Researcher: The target is thiamine-phosphate synthase from Shouchella clausii: MKPFRLYAITGEEFHPGRDVVEVMEEAIQGGVDIIQLRDKTSSKKAVLEKARRLKKLAADYGIPFIVNDHIDVALAVDASGVHVGQDDLPLPEVRKLLGPDKIIGVSTHKLEEALEAEKNGADYIGVGPIFPTNSKADVVDPVTTAYIREVKEHVTIPFVAIGGIKRHNVREVIEAGAEAICVITEIVAARDVKAASQALLAAMEEASQ

The starting minibinder has 69 residues: GRKKTTAELVDEHHREFVAFLEDFLNDDAETEEAKLDRETARRLLRKFHERYPDSPIVDALYRKVFFGQ

How does it sit on the target?

Modeller: Nothing here is measured in a lab; the structures and the effect of each mutation are both computed predictions. The binder lays two helices over the target. From helix 1, V10, H13, F17, F20 and F24 cover a strip that includes target L89, I71, L75 and L48. From helix 2, L44 and F48 meet target L75, A76 and L97. Binder D27 and D37 form salt bridges with target K45 and R52, respectively. This design is our baseline.

Researcher: Binder F24 rests against target K45 and L48. Would you expect F24->D to help this binder engage the target?

Modeller: No, it should hinder engagement, so the baseline stays. The aspartate forms a salt bridge with target K45 but leaves L48, and binder H13 and T40 also lose packing. The new charge pair probably cannot repay the lost nonpolar contact.

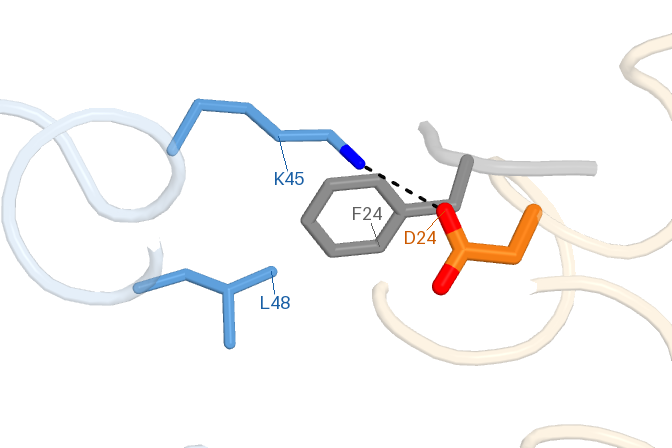
F24->D beside target K45 and L48, with the old side chain gray, the new one orange and target residues blue. Each close-up shows one of several predicted models, with close polar atoms joined by dashes; the text follows the consensus of the predictions, so the two can differ.

Researcher: Binder F17, in helix 1, lies against target D72 and L75. Would swapping the baseline for the F17->L variant improve our hit?

Modeller: No, it's predicted to be a lateral change, and F17 stays. Leucine only grazes target D72, and binder R51 loses a hydrogen bond. However, binder F20 gains target V73 and binder F48 picks up target L75, which may compensate.

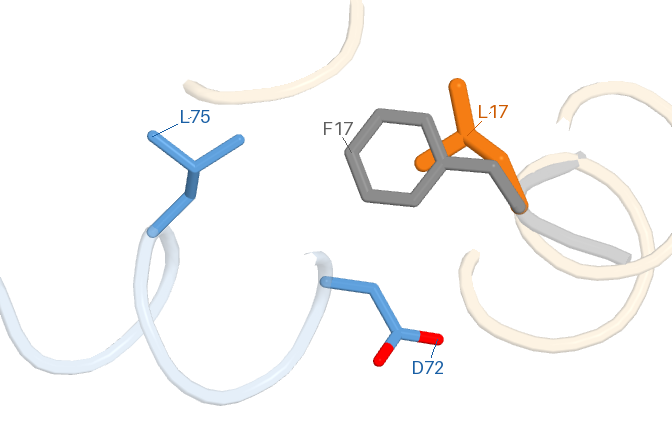
F17->L with target D72 and L75.

Researcher: Binder R51, in helix 2, hydrogen-bonds to the backbone of target K96 and L97. After R51->N, is the design predicted to bind more or less avidly?

Modeller: Apparently neither; predicted binding looks unchanged, and the baseline holds. The shorter asparagine just brushes those residues, suggesting that the hydrogen bonds bring little net benefit.

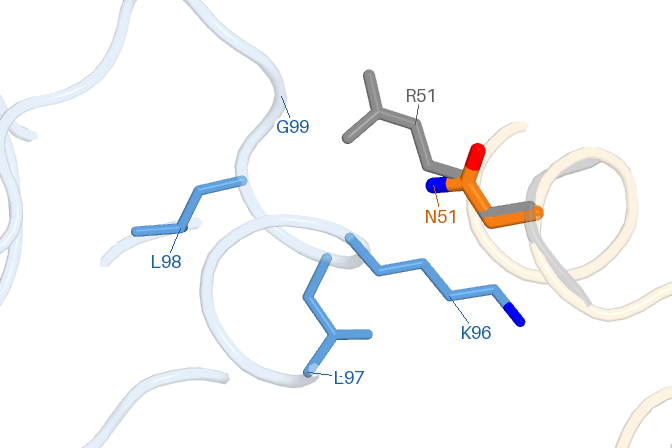
R51->N near target K96, L97, L98 and G99.

Researcher: In the same helix, binder R43 hydrogen-bonds to the backbone of target A76. Would you expect R43->V to help engagement?

Modeller: No, modelled engagement seems unaffected, so R43 remains. Valine makes no consistent contact with the target. Water can also satisfy an exposed backbone carbonyl, which may be why the bond is dispensable.

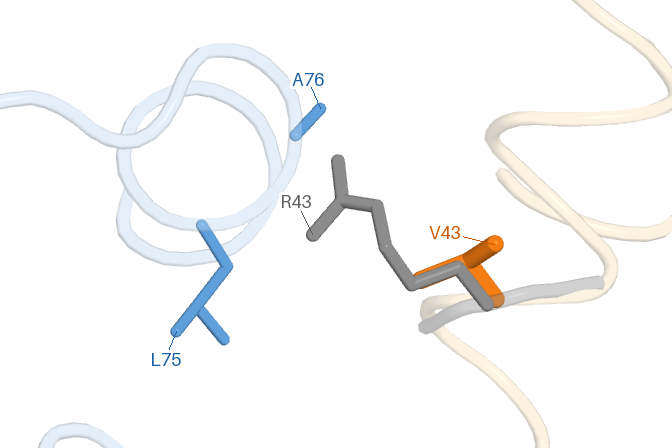
R43->V with target L75 and A76.

Researcher: Binder V10, in helix 1, sits against target L89 and E93. Would replacing the baseline with the V10->Y design be an improvement?

Modeller: No, a predicted setback, and valine stays. Tyrosine only skims both residues, and binder Y52 loses target K96, although binder F48 gains target L75. The large ring probably cannot settle where the compact valine fits.

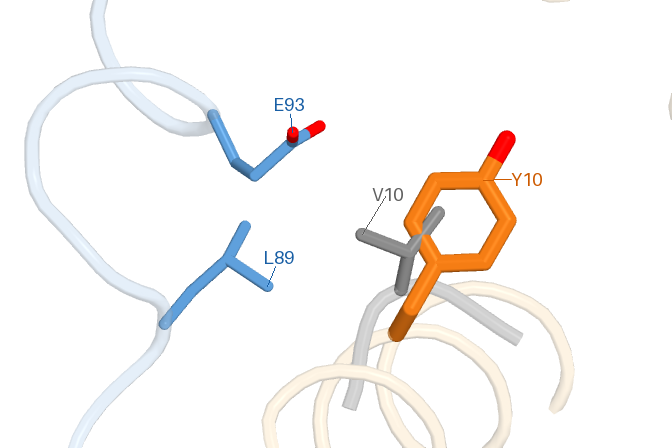
V10->Y beside target L89 and E93.

Researcher: Back to binder F24 and its contacts with target K45 and L48. After F24->L, should the design bind more or less avidly?

Modeller: Far more avidly, the prediction suggests, and this becomes the baseline. Leucine touches the same two residues, so the contacts alone don't explain the gain. Taken with the aspartate result, it suggests that this site favors a nonpolar side chain, with leucine perhaps fitting better than a flat, rigid ring.

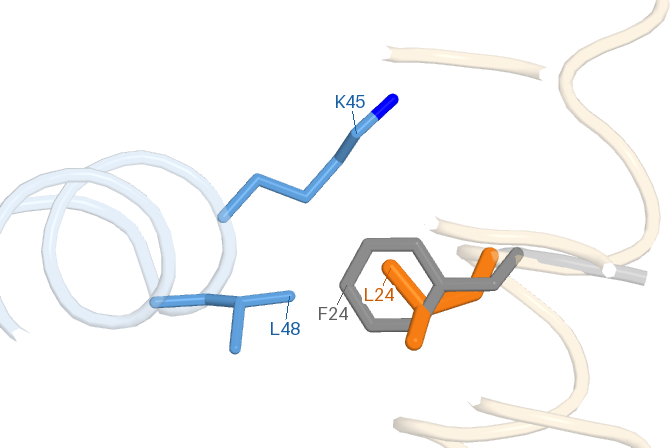
F24->L beside target K45 and L48.

Researcher: With L24 in place, consider binder T6, which meets target P90 from early in helix 1. Would you expect T6->A to help engagement?

Modeller: No, it looks unaffected in the prediction, and T6 stays. Alanine hardly reaches target P90. Elsewhere, binder D37 gains a salt bridge to target K45 and binder Y52 a hydrogen bond to target E93, possibly offsetting a small loss.

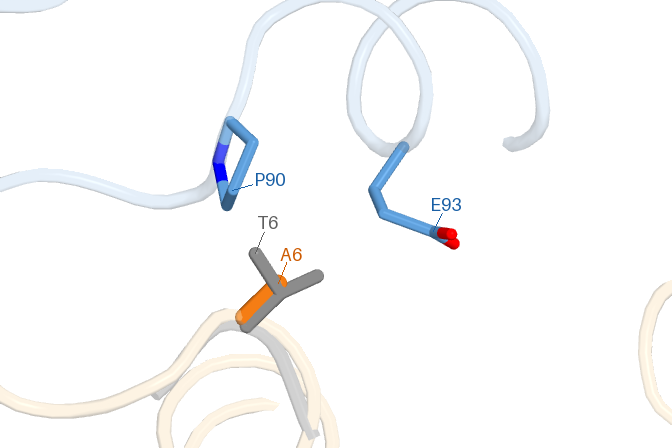
T6->A with target P90 and E93.

Researcher: Binder D11, also in helix 1, has no lasting contact with the target. Would swapping in D11->E improve our hit?

Modeller: No, it's computed to be a lateral move and isn't carried forward. Glutamate doesn't engage the target either. Keeping the charge and adding one methylene away from the interface presumably changes little.

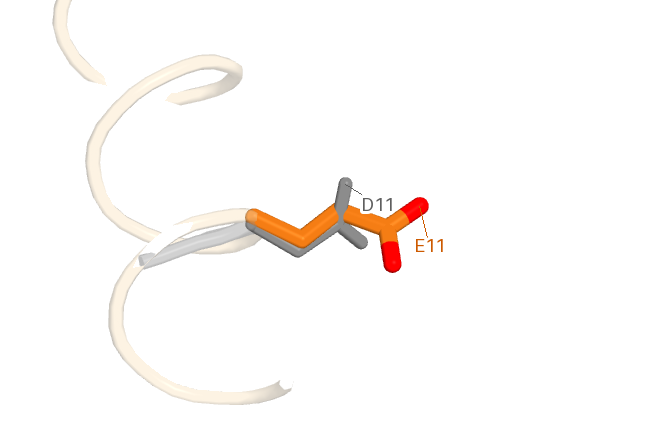
D11->E, with no target residue close enough to be drawn.

Researcher: Binder Y52, in the loop after helix 2, leans on target K96 and L97. After Y52->F, is predicted binding more or less avid?

Modeller: Apparently neither, so tyrosine stays. Phenylalanine keeps both contacts, though binder V10 loses target L89. In this baseline the ring seems sufficient without its hydroxyl.

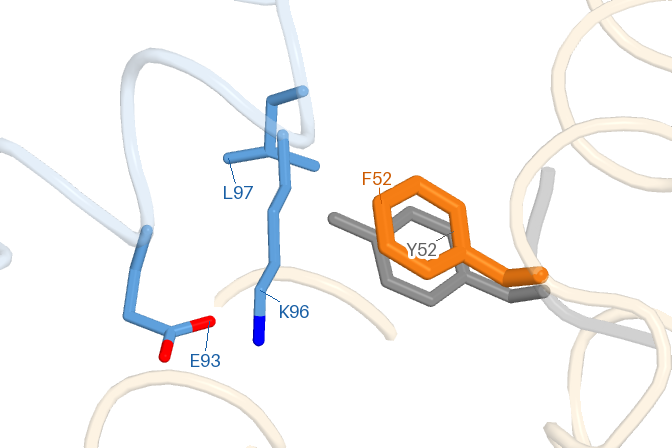
Y52->F near target E93, K96 and L97.

Researcher: Binder E33, in helix 2, lightly brushes target E49. Would you expect E33->K to help the binder engage?

Modeller: No, predicted engagement is about the same, and E33 remains. Lysine lies against target E49, and binder D23 gains contact with target K45. But the new positive charge is also near that target lysine, so the reversal may trade one repulsion for another.

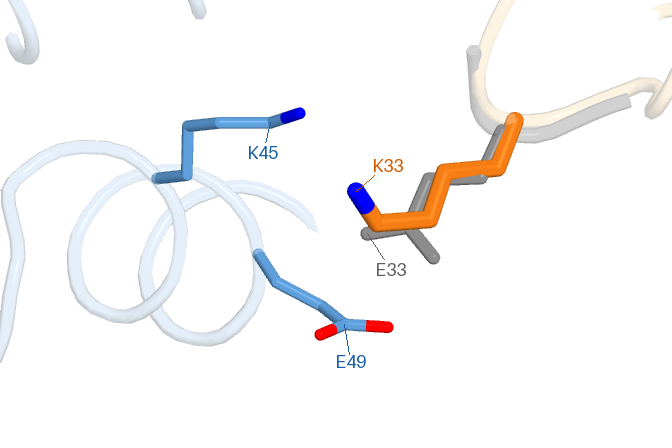
E33->K with target K45 and E49.

Researcher: In the current baseline, binder R51 hydrogen-bonds only to the backbone of target L97. Would R51->N improve our hit now that L24 is present?

Modeller: No, again a lateral change in the prediction, and it isn't kept. Asparagine makes glancing contact with target K96, while binder D37 gains a salt bridge to target K45. The arginine's hydrogen bond still appears expendable.

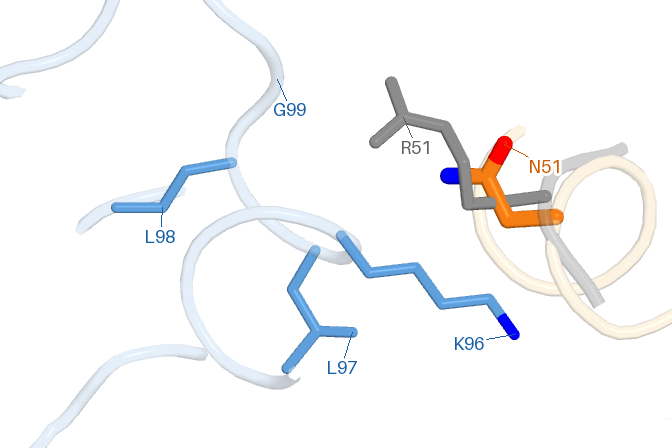
R51->N alongside target K96, L97, L98 and G99.

Researcher: Binder L44, in helix 2, nestles against target L75 and A76. After L44->Y, should the design bind more or less avidly?

Modeller: Far less avidly, by the prediction, so leucine stays. Tyrosine keeps both contacts and adds a hydrogen bond to the backbone of target L75. Binder D37 gains a salt bridge to target K45, while binder R43 loses its bond to target A76. These changes don't explain so large a drop. Perhaps the ring is too bulky for this close approach.

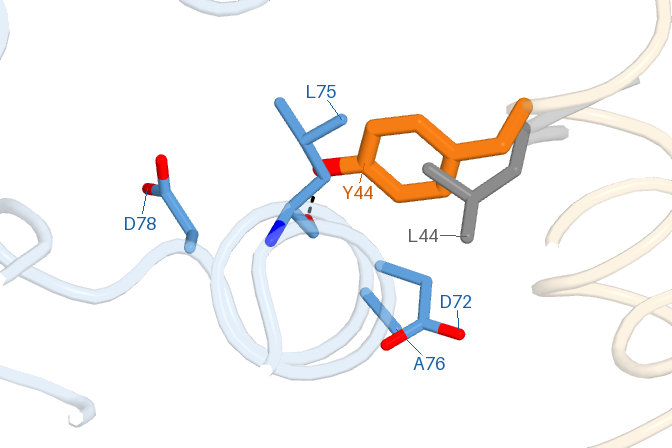
L44->Y among target D72, L75, A76 and D78.

Researcher: Return to binder R51 and its bond to the backbone of target L97. Would you expect R51->V to help engagement?

Modeller: Yes, it should help, and V51 joins L24 in the baseline. Valine presses against target K96 and L97. Binder F17 and K47 also reach target L97, and binder F48 meets target L75, although binder F20 and Y52 each lose a contact. Since asparagine makes no difference, the likely benefit is nonpolar packing rather than simply removing the charge.

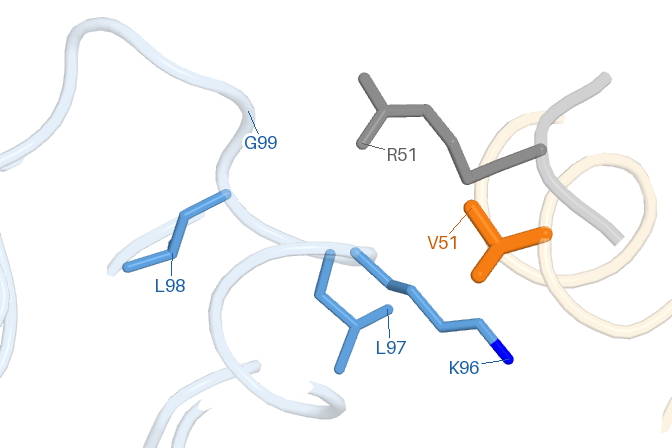
R51->V near target K96, L97, L98 and G99.

Researcher: Binder F48, in helix 2, now touches target D72, L75 and L97. Would swapping the baseline for the F48->Y design improve our hit?

Modeller: Yes, a predicted improvement, and Y48 is carried forward. Of those partners, tyrosine keeps only target L97, which binder F17 and K47 let go. However, binder T6 gains target E93, binder L9 meets target P90, and binder Y52 hydrogen-bonds to target E93. The benefit may come from the binder settling differently, since the new hydroxyl has no evident target partner.

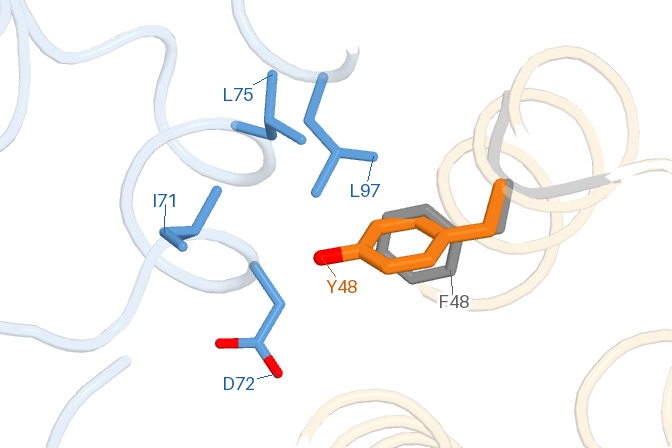
F48->Y among target I71, D72, L75 and L97.

Researcher: Binder T40, in helix 2, hydrogen-bonds to target R52 and touches A76. After T40->W, is binding expected to be more or less avid?

Modeller: Less avid, the prediction says, so T40 stays. Tryptophan keeps target A76 but gives up the hydrogen bond. Binder L36 also loses target R52, and binder R43 its backbone bonds, despite new contacts from binder K47. The large indole probably disturbs a spot suited to a small polar residue.

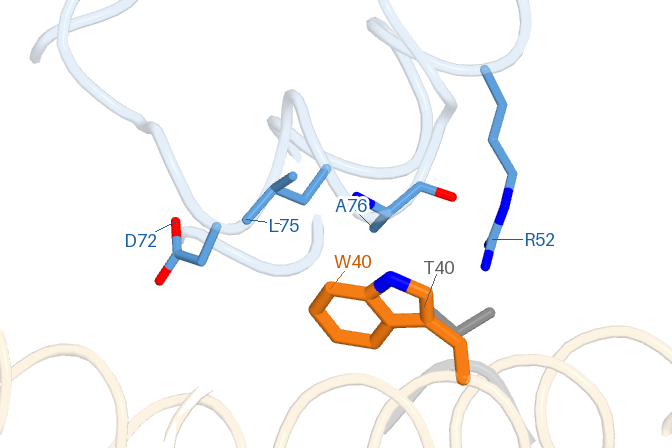
T40->W with target R52, D72, L75 and A76.

Researcher: Binder R43 now hydrogen-bonds to the backbone of both target L75 and A76. Would you expect R43->V to help in this setting?

Modeller: No, computed engagement seems unaffected, and the baseline stands. Valine again has no stable contact with the target, so these bonds appear to contribute little. Their loss alone is therefore unlikely to explain the setbacks at binder positions 40 and 44.

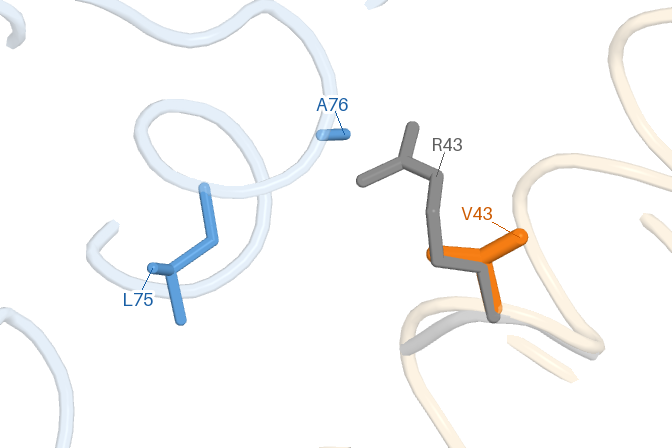
R43->V beside target L75 and A76.

Researcher: Which design ranks best overall?

Modeller: The one carrying F24->L + F48->Y + R51->V. It ranks far above the start, and its interface is predicted with confidence. Its sequence is: GRKKTTAELVDEHHREFVAFLEDLLNDDAETEEAKLDRETARRLLRKYHEVYPDSPIVDALYRKVFFGQ

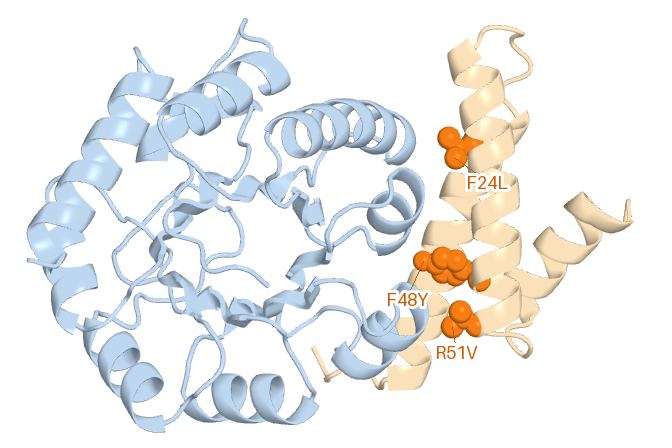
The whole final complex, with the target pale blue, the binder pale orange and the side chains that differ from the start as orange spheres.

Researcher: What does this target want from a binder?

Modeller: The predictions favor nonpolar side chains of modest size at several points: binder V10 against target L89 and E93, binder L24 against target K45 and L48, binder L44 against target L75 and A76, and binder V51 against target K96 and L97. Leucine at 24 gives the largest predicted gain. They also favor tyrosine over phenylalanine at binder position 48, and threonine over tryptophan at 40, beside target R52.

Binder H13 and F20 and the salt bridges from binder D27 and D37 also line the modelled interface, though no mutation tests them. Binder positions 6, 11, 17, 33, 43 and 52 tolerate the substitutions tried.

The predictions argue against large aromatics at binder positions 10, 40 and 44, and against aspartate at 24. On this surface, an added hydrogen bond or salt bridge seems to count for less than a side chain that fits.